The target was a bacterial DUF503 domain-containing protein.

Target sequence: MFFTVVEFELGIPGSKTLKDKRKVVLSVITRLKSRYNIAIAEERKDERAERARFYFVTLNSSERELDSTLSKIEDYLSNLPNAVLLSYQRESMLIEEF

Starting nanobody sequence: QVQLVESGGGSVQAGGSLRLSCAASGSTSNILLMGWFRQAPGKEREGVAALITKVGVTYYANSVKGRFTVSLDNAKNTVYLQMNSLKPEDTALYYCAAKLSTGDSRYFTMADLYWGQGTQVTVSA

Here is the predicted structure of the unmutated complex.
Amino acid sequence: MFFTVVEFELGIPGSKTLKDKRKVVLSVITRLKSRYNIAIAEERKDERAERARFYFVTLNSSERELDSTLSKIEDYLSNLPNAVLLSYQRESMLIEEF
Amino acid sequence: QVQLVESGGGSVQAGGSLRLSCAASGSTSNILLMGWFRQAPGKEREGVAALITKVGVTYYANSVKGRFTVSLDNAKNTVYLQMNSLKPEDTALYYCAAKLSTGDSRYFTMADLYWGQGTQVTVSA
Repeated sequence: MFFTVVEFELGIPGSKTLKDKRKVVLSVITRLKSRYNIAIAEERKDERAERARFYFVTLNSSERELDSTLSKIEDYLSNLPNAVLLSYQRESMLIEEF
Repeated sequence: QVQLVESGGGSVQAGGSLRLSCAASGSTSNILLMGWFRQAPGKEREGVAALITKVGVTYYANSVKGRFTVSLDNAKNTVYLQMNSLKPEDTALYYCAAKLSTGDSRYFTMADLYWGQGTQVTVSA
């Protein structure tokens, strides 16, 4: 069992207000939660309208399943029409008892 | 450097409750994850619950889902484990652990964690 934390950051070109940013944030969170068994949230302390930072966690039974899931999510984020993927970093722990 | 101090362990009858606390001090702004592990005699240390400190996302071992709740007091840098409906199989030494964000590690292990001293939980039938 792999316990994985992913941190990613989006740039949101043309976003001028926190309301503009919130629309993109909610769209991304909703889409990822609908397609993947993950727990995800935005870091709300960042008040920049043009940037959003996210954390998500996932459990995977195998390294192959983990790598496939994380690659699919990264591909989705990299192809967003109204945001730019600025960073995508992962840390995984192999856990026998979670 | 981070130091972790646990409290709240003790003895209780099956069906009872206990609340564990873990206070973090030192370089706490870089903490990515805080969690609880446990070790029963003759067994390996296992994960119980974890919390991502920046966003409040939680995970639980299947054996404790619905009975245990992990929470964080950001102002005190203290994580709690509320343990309800305790069973004899929950008897173990409970450890608080913290993972600092490194930014350049693909994998981490239990050796990469900061650990508290442990607090004993004993549940009698």

All structures and binding outcomes described here were computational predictions, not measurements.

Round 1 introduced I52Y+Y107H into the nanobody, which was then predicted to bind more weakly. In the starting design, binder I52 rested against target V5, while binder Y107 lay against target F2 and S92 and hydrogen-bonded to E63. The variant could not be placed reliably on the target, so its contacts were unknown, and neither mutation could be blamed alone. The starting design remained the baseline.

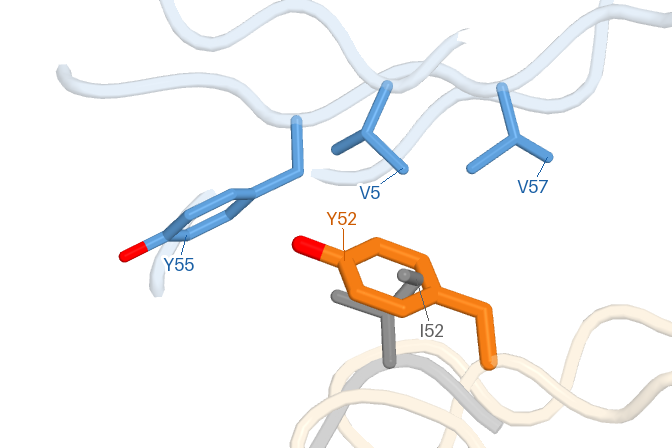
I52Y is shown near target V5, Y55 and V57, with the old side chain gray, the new one orange and target residues blue. Throughout, dashed lines are the polar contacts of just the one model drawn; the text counts only contacts that most of the models share.

In round 2, R106G+Y107W made the modelled interaction much stronger and became the baseline. In the binder's third recognition loop, CDR3, R106 had formed a salt bridge with target D67 but also sat beside the like-charged target R90. G106 gave up both, kept a backbone hydrogen bond with target S92 and added one with R90. Binder W107 lost the hydrogen bond to target E63 but covered M93 as well as F2 and S92. Less repulsion, closer backbone pairing and a broader ring may all have helped.

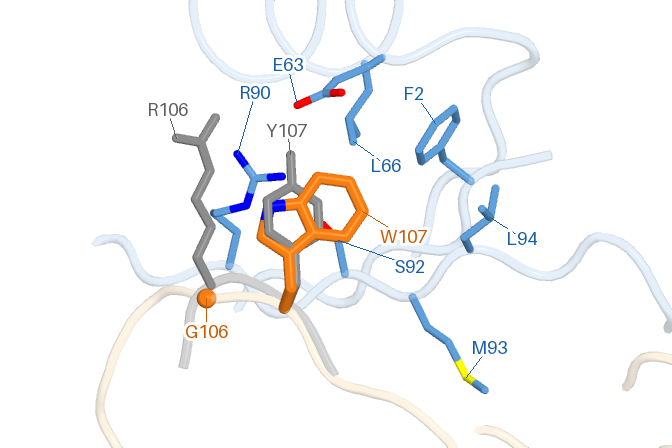
R106G and Y107W are shown with target F2, E63, R90, S92 and M93.

Round 3 tried G103R, which left predicted binding about the same. Glycine at this CDR3 position only grazed target Q89, and arginine did no more, suggesting that the long side chain found little to engage. The baseline kept G103.

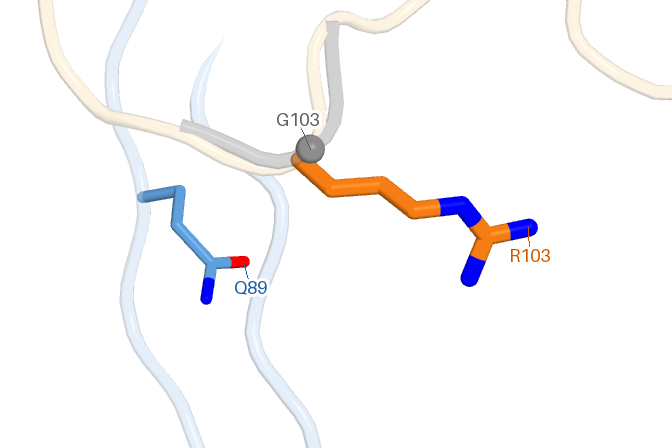
G103R is shown beside target Q89.

G103S+G106T, in round 4, was strongly disfavored by the calculation and was discarded. Binder G103 had been peripheral, whereas G106 had paired with the backbone of target R90 and S92. No dependable model of the new complex emerged. Since position 103 had tolerated arginine, the branched threonine at 106 was the likelier cause, although it was not tested alone.

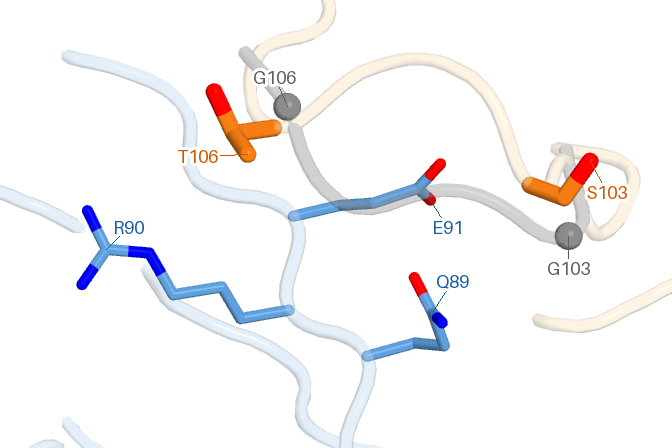
G103S and G106T are shown with target Q89, R90 and E91.

Round 5 made the single mutation G106D, which was predicted to diminish binding greatly. The backbone hydrogen bonds to target R90 and S92 survived, but contacts shifted elsewhere, with binder F37 and A50 both losing target F98. An acid might have seemed a good partner for R90, yet no salt bridge appeared. Position 106 probably benefited from glycine's small size or backbone freedom, and the baseline retained it.

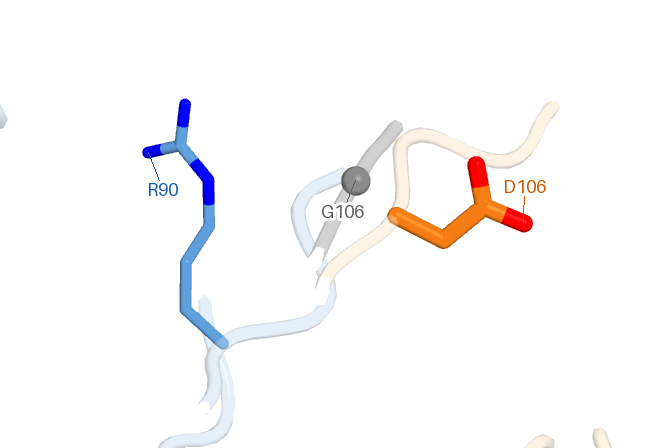
G106D is shown next to target R90.

With F108L in round 6, the modelled interaction became much weaker. The ring of binder F108 had nestled among target F3, E91, S92 and M93. Leucine preserved the backbone hydrogen bond with S92 but packed against M93 alone, and binder G106 lost its bond to target R90. Hydrophobicity was apparently not enough at a site suited to a broad, flat ring, so F108 stayed.

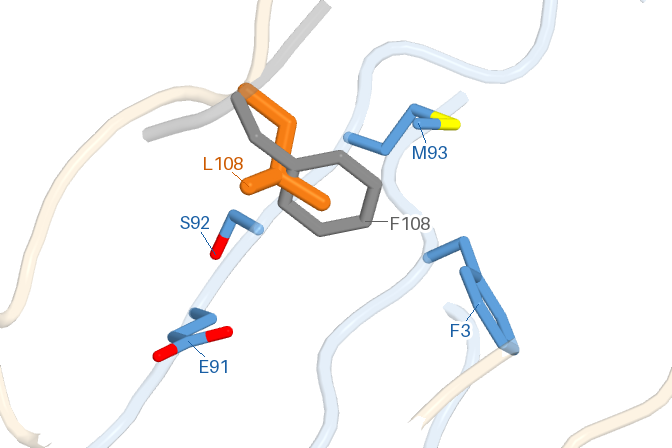
F108L is shown among target F3, E91, S92 and M93.

Round 7 brought L32Y, in CDR1, and the design was predicted to bind more weakly. Binder L32 had leaned on target Y55. Tyrosine instead met target V5 and E91, hydrogen-bonding to the latter. Meanwhile, binder K54 lost its salt bridge with target E43, and binder E44 and E46 came near the like-charged target E96 and E97. The new bond seemingly did not repay these costs, and the mutation was dropped.

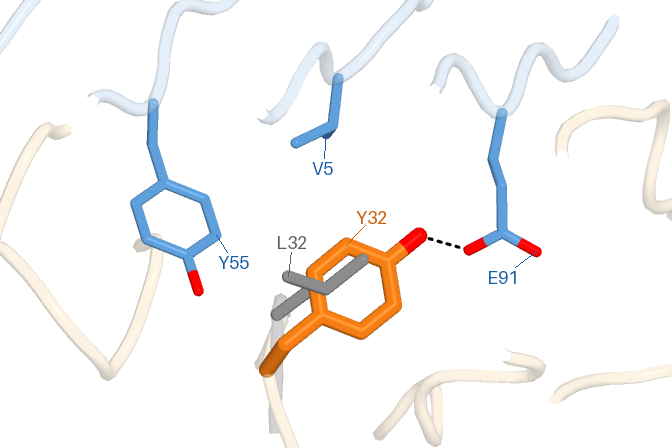
L32Y is shown with target V5, Y55 and E91.

In round 8, the calculation heavily disfavored S105T+W107S. Binder S105 had touched target R90 and hydrogen-bonded to its backbone, while W107 had covered target F2, S92 and M93. The variant's placement was too uncertain to interpret. Removing the large tryptophan surface was a plausible cause, though threonine could also have contributed. The baseline was unchanged.

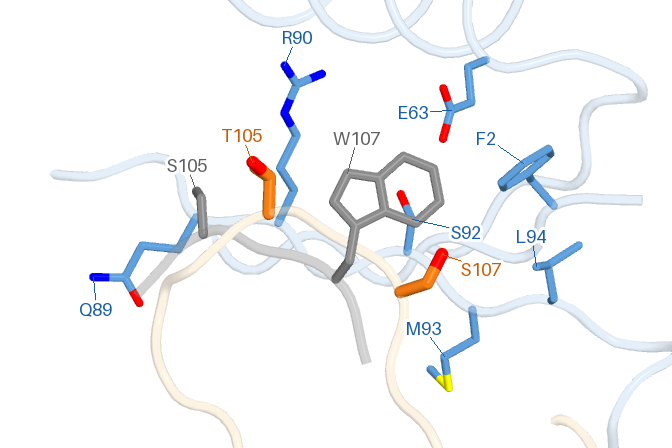
S105T and W107S are shown with target F2, R90, S92 and M93.

S105N+L113F, in round 9, was predicted to boost binding, and both CDR3 mutations entered the baseline. Binder N105 engaged target R90 just as serine had, and neither leucine nor phenylalanine at 113 held a consistent target contact at this stage. Elsewhere, binder L32 gained contact with target V5. These small differences did not clearly explain the improvement.

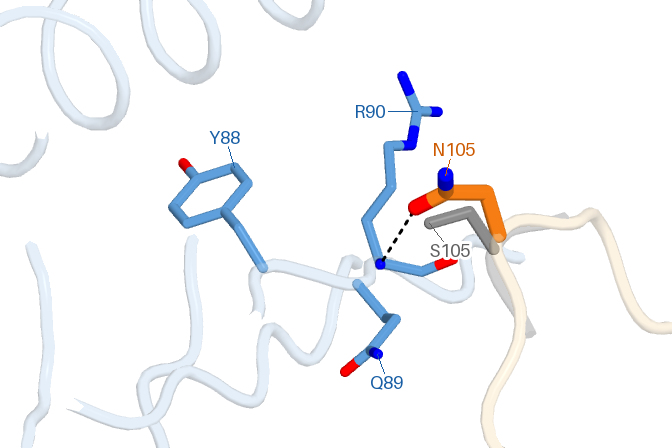
S105N is shown alongside target Y88, Q89 and R90.

Round 10 tested L32R, which was predicted to bind far more weakly and was not kept. Binder L32 had sat against target V5 and Y55, and with arginine there was no trustworthy bound arrangement. A long, charged side chain was probably a poor match for that largely nonpolar patch, despite the acidic residues nearby.

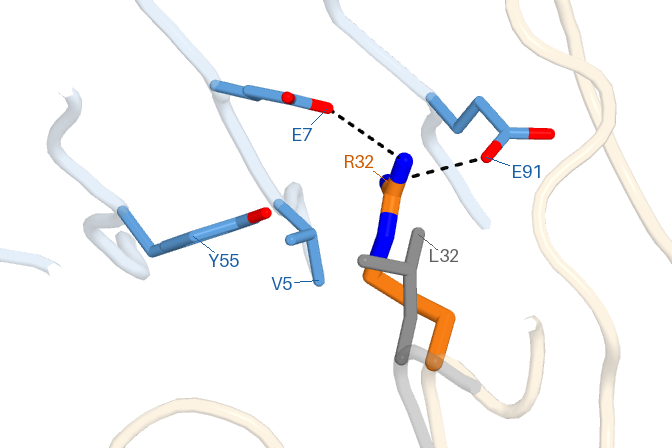
L32R is shown with target V5, E7, Y55 and E91.

The modelled interaction weakened in round 11 with L33A+A50G. Binder L33, in CDR1, had contacted target F3, and binder A50, in CDR2, had contacted target F98. Neither smaller replacement reached the target consistently, and binder F37 also lost F98. Trimming these side chains likely left the two target rings less well covered. The baseline kept both original residues.

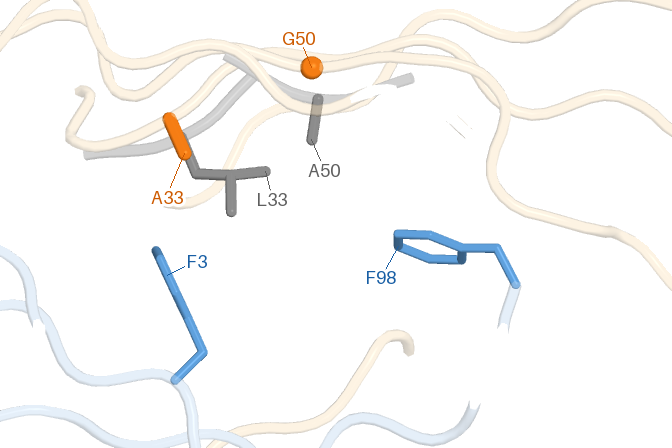
L33A and A50G are shown with target F3 and F98.

Round 12's M110R was favored by the calculation and carried forward. Methionine at this CDR3 position had only brushed target M93 and E97. Arginine hydrogen-bonded to the backbone of target E97 and F98, and binder I52 regained contact with target V5. Its reach and hydrogen-bond donors appeared well suited to the acidic end of the target chain.

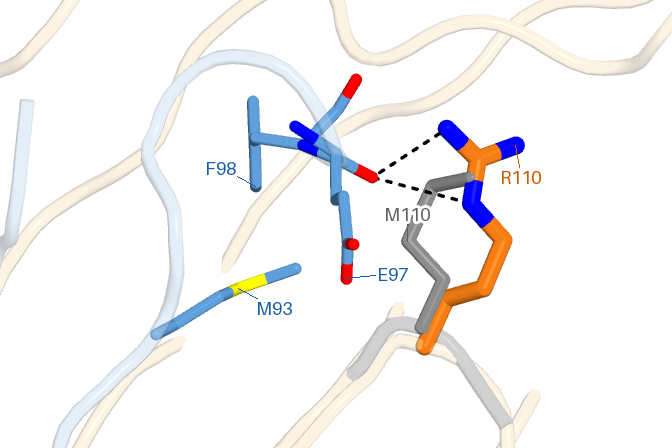
M110R is shown near target M93, E97 and F98.

In round 13, S101D+G103Q was predicted to diminish binding and was set aside. Binder S101 had hydrogen-bonded to target E7, whereas aspartate put a negative charge close to both E7 and E91. Binder Q103, like the glycine before it, made only glancing contacts. Exchanging a hydrogen bond for repulsion at 101 was therefore the more likely explanation, though the mutations were not separated.

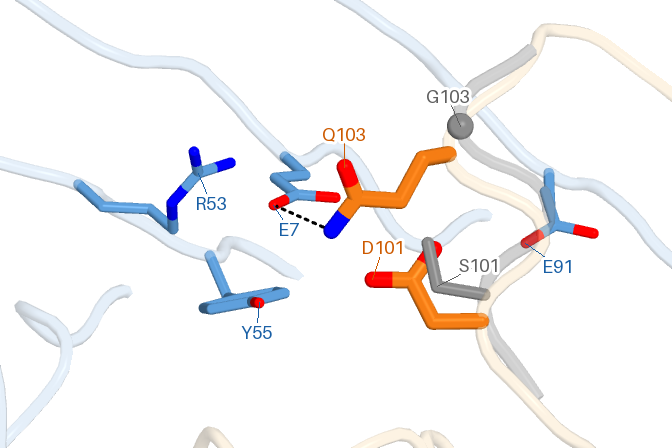
S101D and G103Q are shown with target E7, R53, Y55 and E91.

D104S followed in round 14, giving a new baseline that was predicted to bind more tightly. Both aspartate and serine at this CDR3 position merely skimmed target Q89, R90 and E91, so direct contacts did not account for the gain. One possibility was that removing a negative charge eased the approach to target E91.

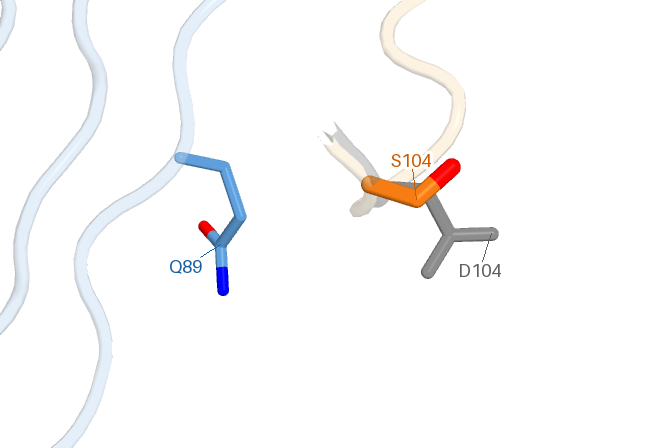
D104S is shown beside target Q89.

Round 15 combined V57F+F113D, and the modelled interaction grew far weaker. Binder V57 had made only light contact, and phenylalanine there settled against the target's V57 and L59. However, binder F113, which by now rested on target M93, lost that contact as aspartate. The salt bridge from binder K99 to target E91 also disappeared, as did the packing of binder F108 against target F3 and S92. Disruption of CDR3 may have outweighed the added CDR2 contact, and neither mutation was retained.

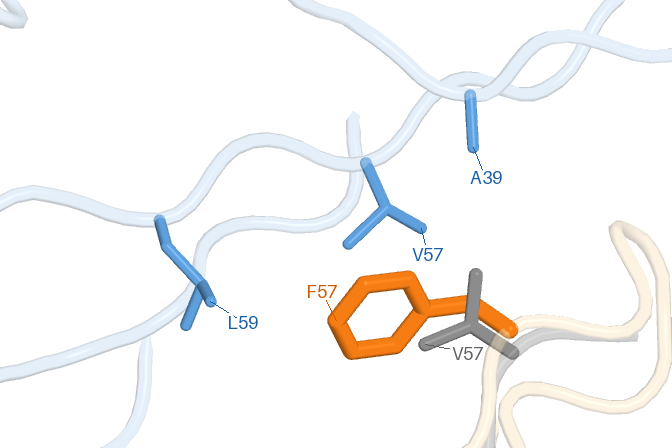
Binder V57F is shown with target A39, V57 and L59.

K99P, in round 16, was sharply disfavored by the calculation. Binder K99 had formed the salt bridge with target E91, and the proline variant yielded no reliable complex. Proline removed the positive charge and may also have distorted the base of CDR3 by restricting its backbone. Lysine stayed in the baseline.

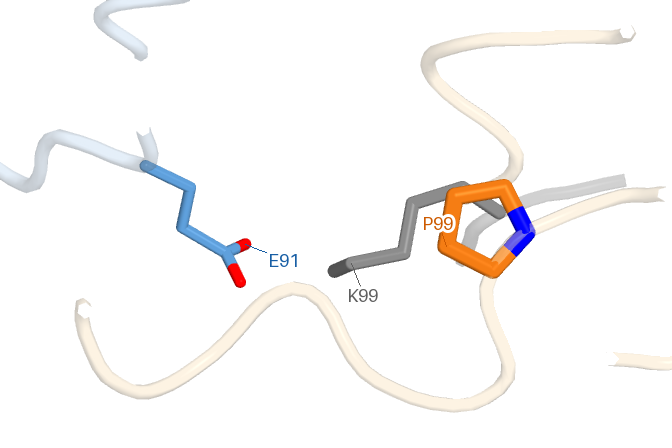
K99P is shown near target E91, with the variant overlaid on the earlier design's pose.

In round 17, L32K was predicted to reduce binding substantially and was rejected. Lysine kept contact with target V5 and formed a salt bridge with target E91, but gave up target Y55. Binder T102 lost its backbone hydrogen bond to E91, and binder W107 and F113 lost target L94 and M93, respectively. As with tyrosine, reaching E91 from position 32 seemed a poor trade for leucine's fit against Y55.

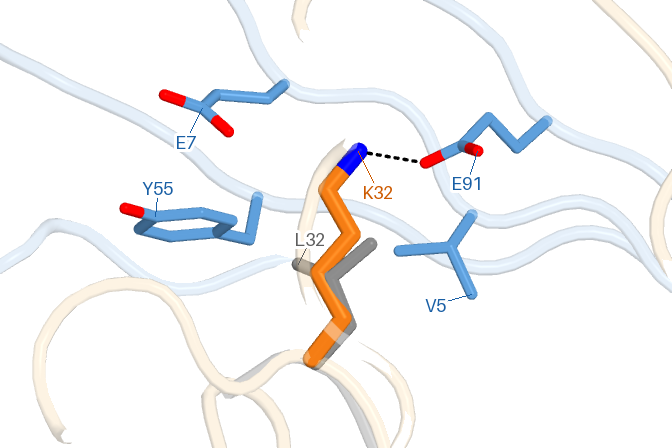
L32K is shown with target V5, E7, Y55 and E91.

Round 18 paired Y59F+T102W, and the nanobody was predicted to bind more weakly. In CDR2, binder F59 kept target I95 but exchanged F98 for F3 and L59. Binder T102 had hydrogen-bonded to target E91 through both backbone and side chain, whereas tryptophan hardly reached it, and binder S101 lost its bond to target E7. The loss of this polar network probably mattered, although Y59F could not be cleared. The baseline stood.

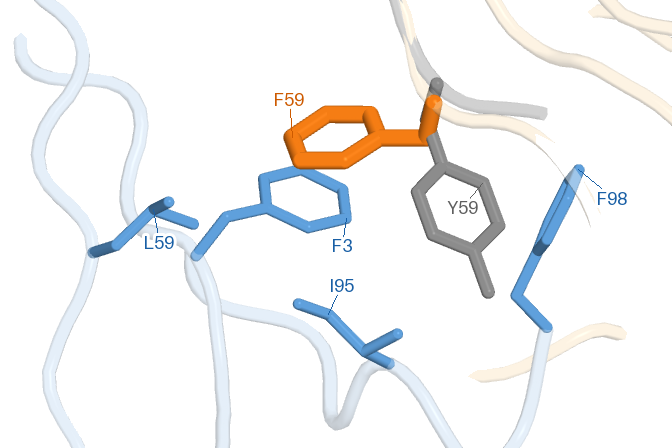
Y59F is shown among target F3, L59, I95 and F98.

The best design overall was the baseline from round 14, carrying D104S+S105N+R106G+Y107W+M110R+L113F. Its complex was modelled with confidence, and it was predicted to bind far more tightly than the starting nanobody.

Final sequence: QVQLVESGGGSVQAGGSLRLSCAASGSTSNILLMGWFRQAPGKEREGVAALITKVGVTYYANSVKGRFTVSLDNAKNTVYLQMNSLKPEDTALYYCAAKLSTGSNGWFTRADFYWGQGTQVTVSA

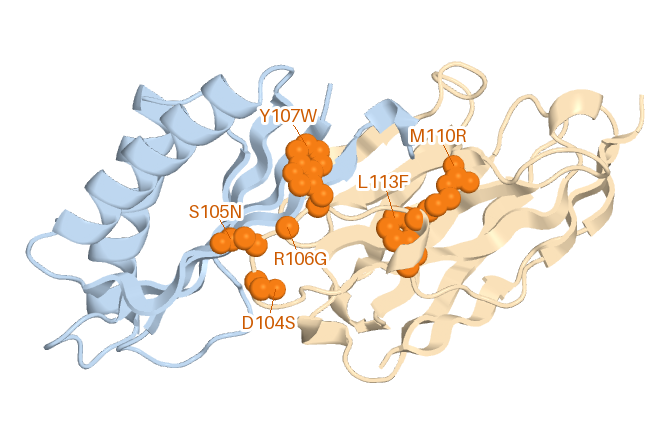
The whole final complex is shown with the target pale blue, the binder pale orange and the side chains that differ from the start as orange spheres.

Against this target, the predictions favored a CDR3 that paired its backbone with the target strand at R90 and S92 and laid aromatic rings over target F2, F3 and M93. In the binder, that meant glycine at 106, tryptophan at 107 and phenylalanine at 108. Nonpolar binder residues L32, L33, A50 and I52 extended the interface across target F3, V5, Y55 and F98. Around this core, the favored design met acidic regions with positive charges or small hydroxyl groups: binder K99 and T102 at target E91, S101 at target E7, and R110 at the backbone of target E97 and F98. Serine was preferred to aspartate at binder position 104, while N105 and F113 were favored as a pair.

The predictions argued against shrinking the binder's hydrophobic contact residues, replacing G106, putting proline at 99 or adding aspartates to CDR3, though some of that evidence came from paired mutations. They also favored leucine over tyrosine, lysine or arginine at binder position 32, even when the replacement offered a new hydrogen bond or salt bridge.